Side chain choices in a minibinder against an MXAN-0049 immunity domain protein

An arginine near the end of the target chain marked the binding site: its backbone paired with a binder strand, while its side chain reached a binder loop. The target was the Immunity MXAN-0049 protein domain-containing protein from Archangiaceae, and its partner was a 66-residue minibinder. All structures and binding effects described here were predicted by a model, and none is an experimental finding.

Target sequence: MRILDRWALNDPIEGNGQELWHGKMTDGLPISVQQPAHIALYVPGRALDFSTNALSIPIIHGKVKALFEQLELNNQMQLFPITVEGQPEPYYVMNLLRVIRCIDDARCEEVAYRTIEDGYEDRIGEYRKVVGMRIDPSKVGETEIFRPWGWQTIIIVSERVKQALEEAGVTGTRFTEV

Starting binder sequence: MSKDDKQILALFDQLGDGNYVLAVKPDPETGKPKAEAVPFEEAVKNNAFNFSPEEVKKAHRDFFAQ

Here is the predicted structure of the unmutated complex.
């Protein structure tokens, strides 16, 4: 039996009672969040500085927000205050503003694409499967935190961002090279 | 062939001690979405997401209700 020692987050709720995920939180589009926003825990446990809910919506501790400000990443994201159940410390929901077509299909071990049989016509041509993901770094430009077009449930960062998170002791993150 | 090689990294939300992530895959018996704790090395290989947001949320909720 696996026993979670970290918390598991529910969906963010806006001040009007609406679930935040109604917007496209992974599509790189600006959103608004009606305050006061809050998020409950599905499972209590050790708080993390960085974590996501089931729909890949990142919730970050104020120390991570401060770090991103020091790295001058404000133009690549929106950050909205959110109260986490049982936590007096400040947390923010993060909406990434950059979605980049950067997956290098030929260098991946395997790719498969969404088709009409997958049930989402507006997603046809995105990835259904990516094994051994590799990206083309020439597509990234100066962006340092973003989601890859067609596989937008993950977050990609520069080495500078990764090193800053690790040096600050930010909890909740794990990295792999792409 | 640029020499301004900065490593580019996928960032993952860890589960437990950081060796696992939660992945939603089709249940082999029913085809419906099912969430599993998956070793990190396995998770970075493959995700197929043809489920609705409501189905994904249900799969996560079912996982945590166990």
């Amino acid at each position: 039996m696996r026993i979670l020692d970290r918390w598991a987050l529910n969906d963010p709720i806006e001040g009007n009672g609406q679930e935040l995920w109604h917007g496209k939180m992974t599509d790189g589009l600006p959103i608004s969040v009606q305050q006061p926003a809050h998020i409950a825990l599905y499972v209590p446990g050790r708080a993390l500085d960085f974590s996501t809910n089931a729909l890949s919506i990142p919730i970050i501790h104020g120390k991570v927000k401060a770090l991103f400000e020091q790295l001058e990443l404000n133009n690549q994201m929106q950050l909205f205050p959110i109260t986490v159940e049982g936590q007096p410390e400040p947390y923010y929901v993060m909406n990434l503003l950059r979605v980049i077509r950067c997956i290098d299909d030929a260098r991946c071990e395997e790719v498969a694409y969404r088709t009409i049989e997958d049930g989402y016509e507006d997603r046809i041509g995105e990835y259904r499967k990516v094994v051994g993901m590799r990206i083309d770094p020439s597509k990234v430009g100066e962006t340092e935190i973003f989601r890859p077009w067609g596989w937008q449930t993950i977050i990609i960062v520069s080495e500078r961002v990764k090193q800053a998170l690790e040096e600050a002791g930010v909890t909740g993150t794990r990295f792999t090279e792409v | 062939m640029s020499k301004d090689d900065k490593q580019i990294l996928a960032l993952f939300d860890q589960l437990g001690d950081g060796n696992y992530v939660l992945a939603v895959k089709p249940d082999p018996e029913t085809g419906k979405p099912k969430a599993e704790a998956v070793p990190f090395e396995e998770a970075v290989k493959n995700n197929a997401f043809n489920f609705s947001p409501e189905e994904v949320k249900k799969a996560h909720r079912d996982f945590f209700a166990q």

At the start, binder residues 7 to 14 made backbone hydrogen bonds with two target stretches, I155 to E159 and G172 to V178, the latter including that arginine, R174. The binder's second helix lay against target L4, Y42, A54 and L55. Each mutant was made from, and compared with, the parent sequence, meaning the best design up to that point.

K6E, in the loop before the binder's first strand, left predicted binding essentially unchanged. Lysine and glutamate both only grazed target E159, although binder Q14 and N19 gained contacts with target R174. Indifference to a charge reversal suggested that the lysine drew little benefit from its acidic neighbour.

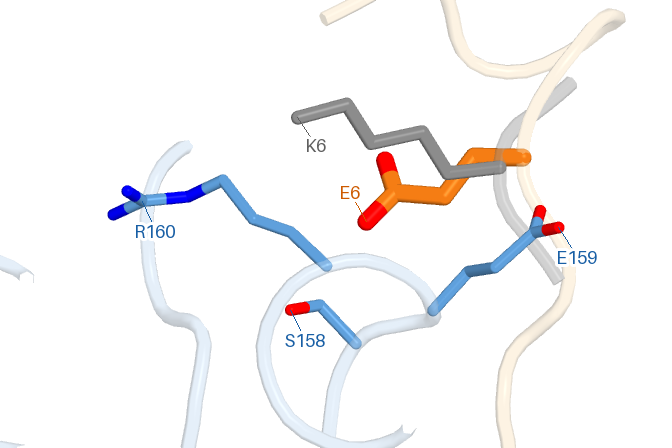
K6E is shown with the old side chain in gray, the new one in orange, and target S158, E159 and R160 in blue. In every panel, a dashed line is a polar contact in that particular model; the text goes by what most predictions agree on, which may be fewer bonds.

K6T also ranked level with the parent sequence. The shorter threonine brushed target S158 instead of E159. Binder F12 lost contact with target I154, and binder Q14 its backbone bond to target G172, at no evident cost.

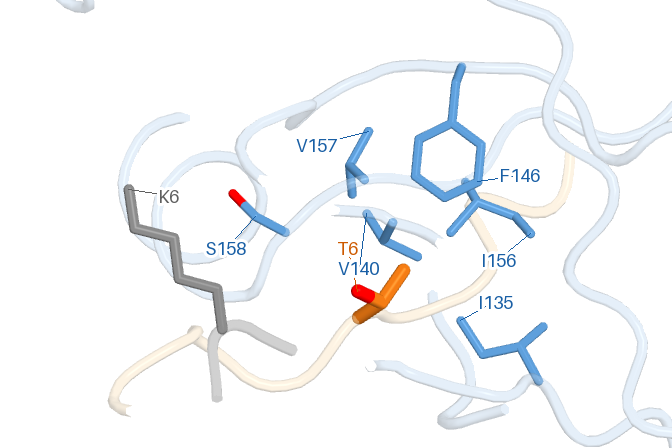
K6T is shown near target I156, V157 and S158, with the old binder laid onto the new pose.

N46Y, in the loop after the binder's first helix, came out far ahead in the prediction. Asparagine had skimmed target V130, whereas tyrosine lightly met target W151 and T153. Binder L11 gained contact with target V157, and binder Q14 gained contact with target R174 and a hydrogen bond to the G172 backbone. Meanwhile, binder V44 left target T176, and binder A48 lost its backbone bond to target R128. The ring's own contacts seemed too slight for so large a gain, so it may have acted by changing how the binder sat. N46Y was carried forward.

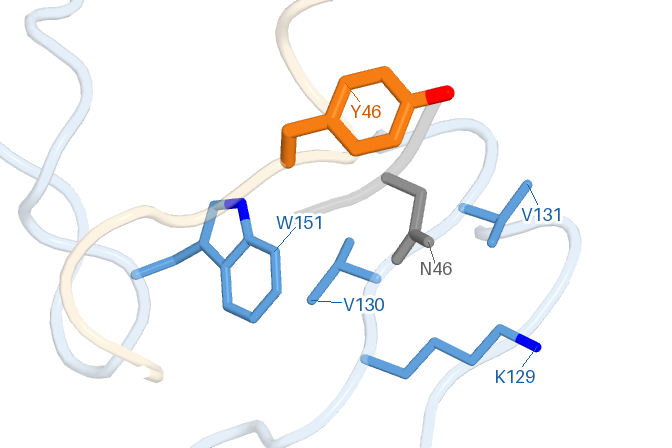
N46Y is shown with target K129, V130, V131 and W151.

For K45S, at the end of the first helix, the predicted effect was neutral. Lysine had lain loosely by target V130, V131 and W151, and the small serine settled against W151. Binder L15 gained a backbone bond to target L4, but binder Q14 lost its added bond to target G172, so gains and losses may have cancelled.

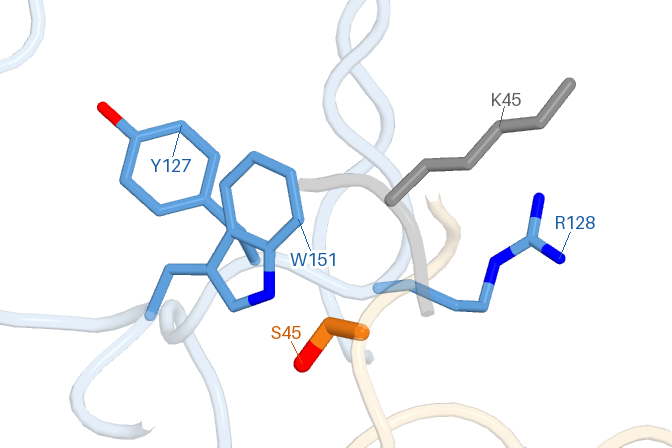
K45S is shown near target Y127, R128 and W151, with the old binder superimposed on the new pose.

N47Y ranked far worse than the parent sequence. This loop asparagine had rested against target W151 and T153, and tyrosine gave up both for target K129. Binder Q14 also lost its added bond to target G172. The ring was probably too large for the asparagine's place, and a closer contact between binder Y46 and target W151 did not compensate.

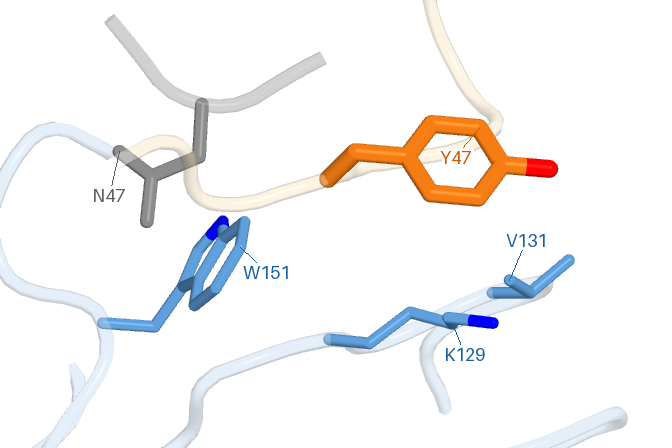
N47Y is shown near target K129, V131 and W151, with the old binder laid onto the new pose.

With A48Y, next along the loop, predicted binding was sharply reduced. Both residues made only glancing contact with target T153, but binder F49 lost its hold on target T26 and L55, and binder V44 left target V178. The added bulk plausibly displaced these hydrophobic neighbours, outweighing a new hydrogen bond from binder N50 to target R114.

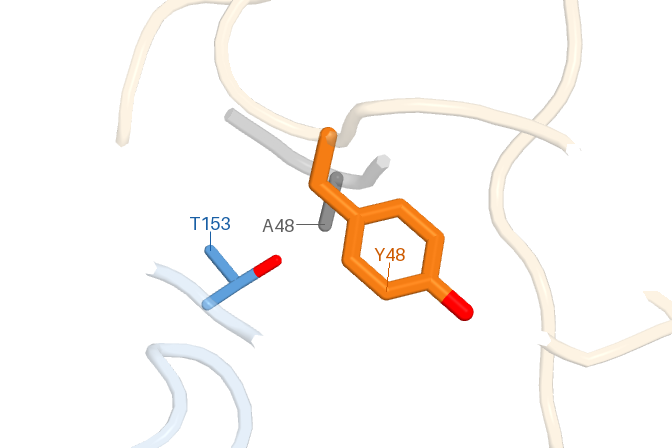
A48Y is shown beside target T153.

The N47Q mutant was much less likely to bind, by the model. Glutamine kept the amide and added just a methylene, yet like tyrosine it exchanged target W151 and T153 for K129. Binder A48 regained its backbone bond to target R128, while binder V44 left target M133. Similar results from such different side chains suggested that position 47 had little room for extra length.

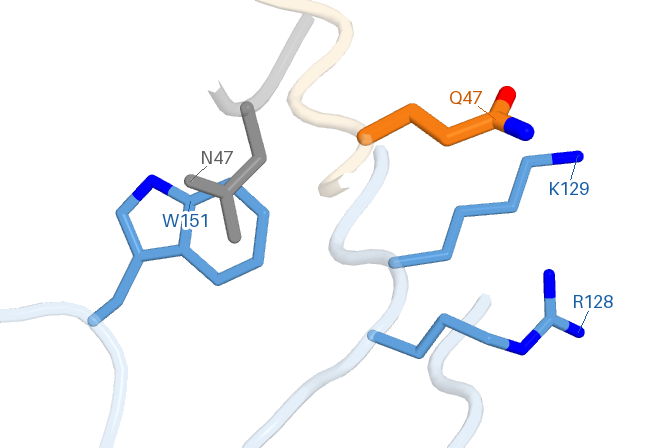
N47Q is shown near target R128, K129 and W151, with the old binder superimposed on the new pose.

K6M came out about even in the prediction. In this parent sequence the lysine had no lasting contact with the target, and methionine merely brushed target E159. A hydrophobic chain thus offered no more here than an acidic or small polar one had.

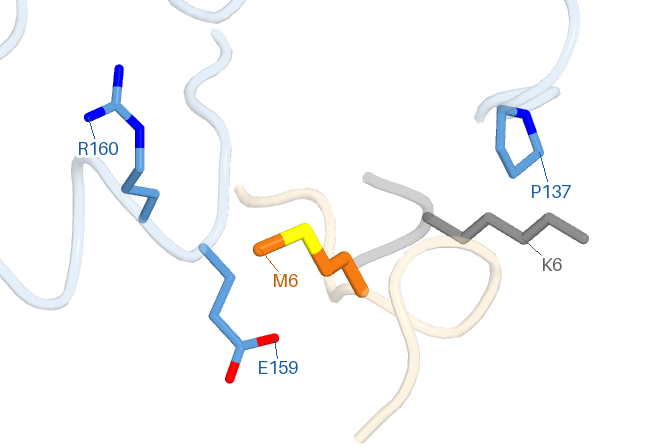
K6M is shown with target P137, E159 and R160.

Y20E, in the binder's second strand, improved predicted binding. Neither residue made steady contact with the target, and the only shift was that binder L15 moved from target I3 to L4. The contacts did not explain the gain, though an effect on the binder's own fold or charge was possible. The parent sequence now carried N46Y+Y20E.

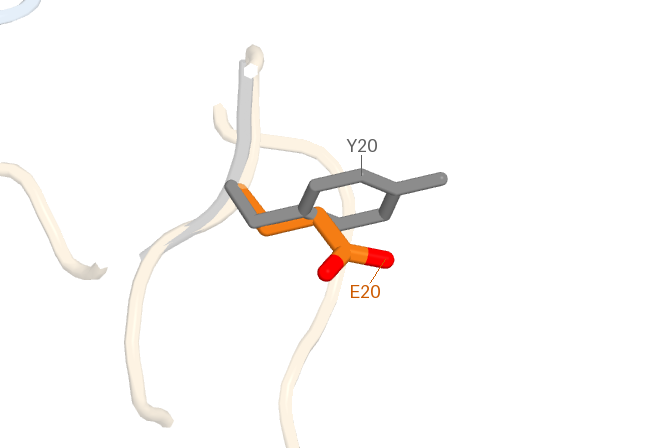
Y20E is shown with no target residue close enough to be drawn.

F64I, near the end of the second helix, ranked about the same as the new parent sequence. Phenylalanine had sat among target L4, A8, Y42 and V43. Isoleucine traded A8 for target M1, and the binder's tail formed backbone bonds with target M1 and R2. This largely hydrophobic patch apparently did not require an aromatic ring.

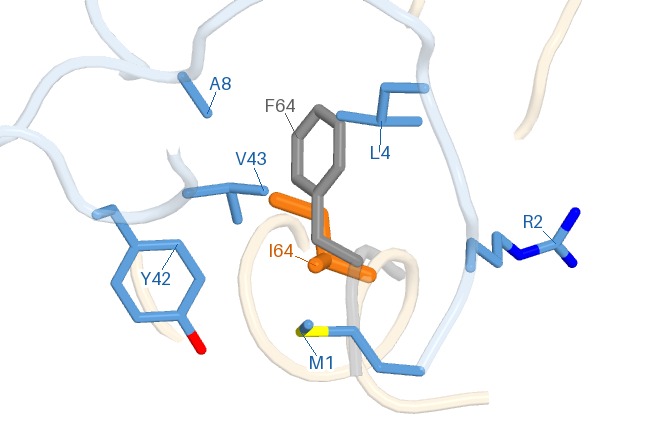
F64I is shown with target M1, R2, L4, A8, Y42 and V43.

F64Y likewise had no clear predicted effect. Tyrosine stayed against target L4, A8 and V43 but lost Y42, and its hydroxyl found no hydrogen bond partner on the target. Phenylalanine was retained.

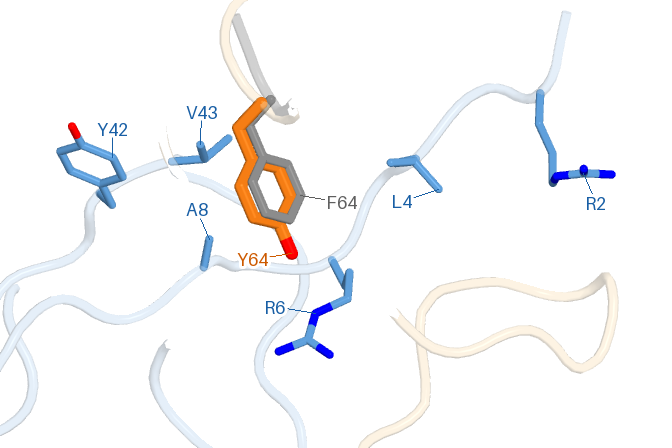
F64Y is shown among target L4, A8, Y42 and V43.

The predicted effect of F40V, in the first helix, was positive. Phenylalanine had spread across target R174, F175 and T176, while valine touched only T176. Target R174 gained a hydrogen bond to the backbone of binder G16 and a contact with binder V21. Removing the ring may have let the arginine settle against the binder, where backbone carbonyls could suit its guanidinium group. F40V joined the parent sequence.

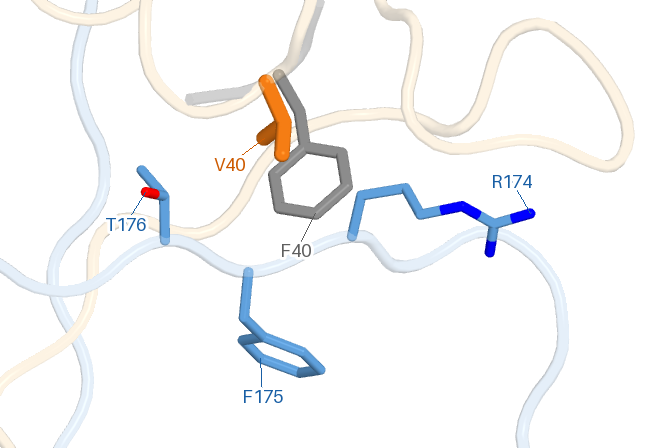
F40V is shown with target R174, F175 and T176.

F49Y, in the loop before the second helix, left predicted binding about where it was. Tyrosine preserved the ring's contacts with target H22, T26, L55, Q152 and T153 and added a hydrogen bond to the L55 backbone. That bond perhaps only repaid the cost of taking a hydroxyl out of water.

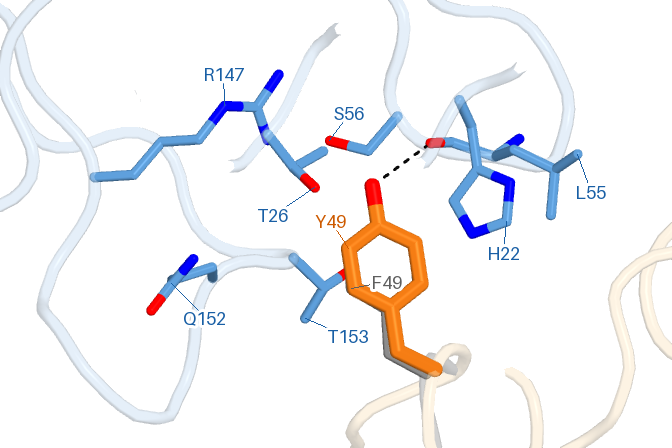
F49Y is shown among target H22, T26, L55, Q152 and T153.

D17N, in the loop after the first strand, came out neither ahead nor behind. Removing the charge ended a salt bridge with target R2, while the backbone bond to target R174 survived. The bridge seemed to contribute little, as is common for charge pairs that water can reach.

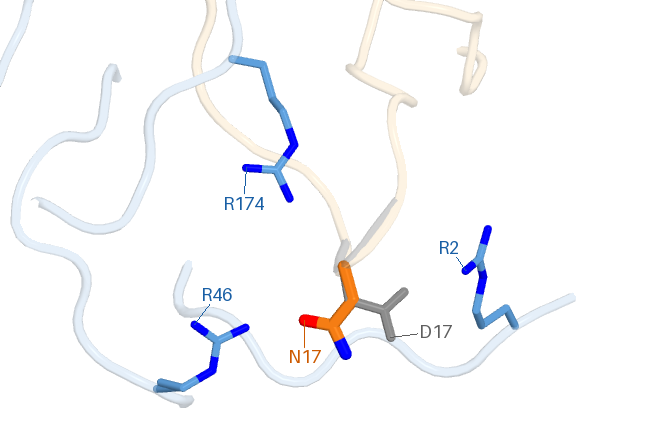
D17N is shown with target R2, R46 and R174.

The E41I mutant, altered in the first helix, was about as likely to bind as the parent sequence, by the model. Glutamate and isoleucine each only skirted target T176, which presumably left little surface for a hydrophobic group to bury.

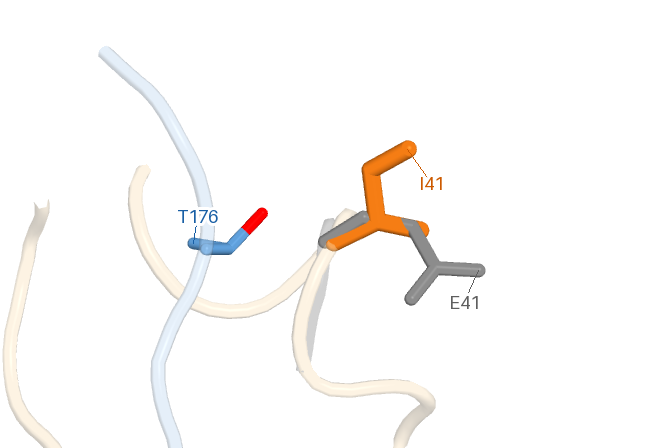
E41I is shown beside target T176.

E41D made no appreciable difference to the ranking either. Aspartate held the charge on a shorter chain and had the same faint contact with target T176, consistent with a position at the rim of the interface.

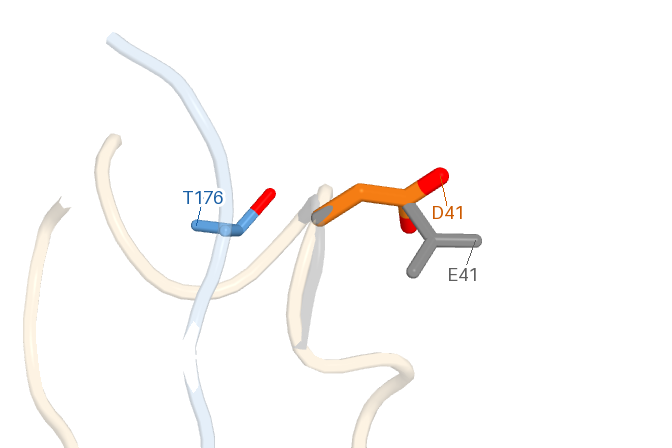
E41D is shown beside target T176.

With L9F, in the first strand, predicted binding was effectively unchanged. Phenylalanine kept leucine's backbone pairing with target V157 and its contacts with target E159, K162, F175 and T176. It also reached target E177, while binder Q7 lost a hydrogen bond to target E159. The site appeared to accept a larger hydrophobic group without rewarding it.

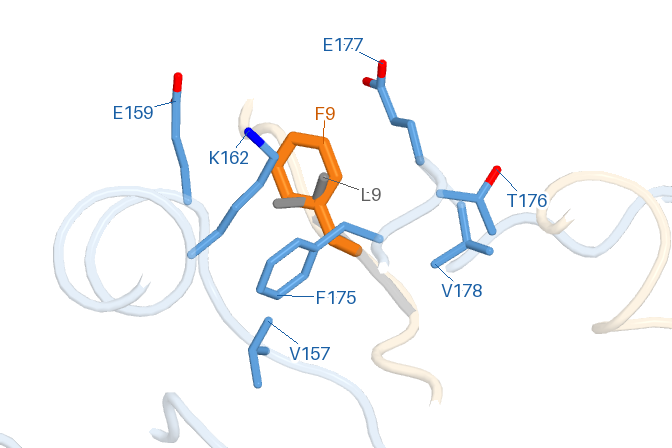
L9F is shown with target V157, E159, K162, F175, T176 and E177.

F49H ranked alongside the parent sequence. The smaller, more polar ring kept target T26, Q152 and T153 but let go of H22 and L55. Binder N47 exchanged its close fit against target T153 for a hydrogen bond, which may have offset that loss.

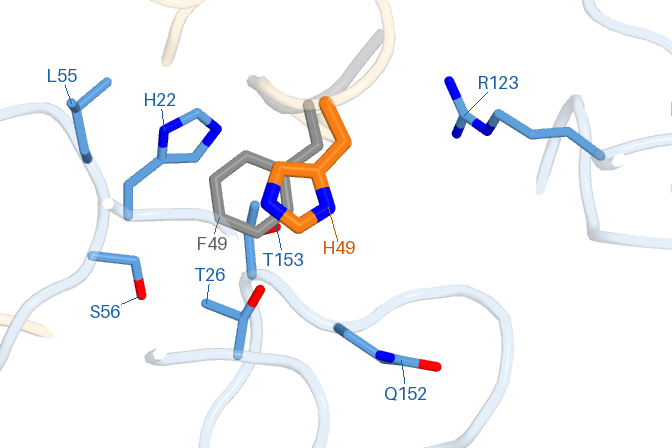
F49H is shown with target H22, T26, L55, R123, Q152 and T153.

The best design overall was Y20E+F40V+N46Y. It ranked far better than the start, and its interface was predicted with confidence.

Final binder sequence: MSKDDKQILALFDQLGDGNEVLAVKPDPETGKPKAEAVPVEEAVKYNAFNFSPEEVKKAHRDFFAQ

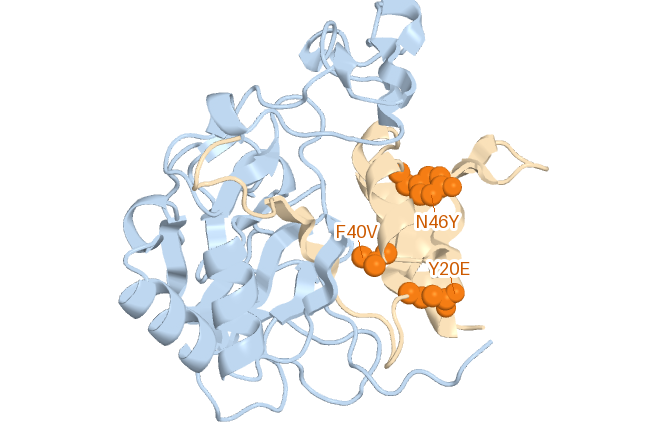
The final complex is shown with the target in pale blue, the binder in pale orange, and the side chains changed by Y20E+F40V+N46Y as orange spheres.

The predictions favored a binder whose first strand paired with both target stretches. In the best design, hydrophobic binder residues I8, L9, L11 and F12 covered target residues including I135, I154, I155 and F175, and binder D13 formed a salt bridge with target R6. On the second helix, binder P53 and V56 lay against target L55, and binder K57 paired with target D11. Of these positions only 9 was varied, so the case for the others rested on contacts alone.

Around that core, the model preferred valine to phenylalanine at binder position 40, beside target R174, along with tyrosine at 46 and, for unclear reasons, glutamate at 20. It accepted every ring tried at 49 and sizeable, mostly hydrophobic side chains at 9 and 64, and it was indifferent to the changes at 6, 17, 41 and 45. The substitutions to avoid were those that enlarged binder N47 or A48: next to target W151 and T153, predicted binding strongly favored the compact asparagine and alanine.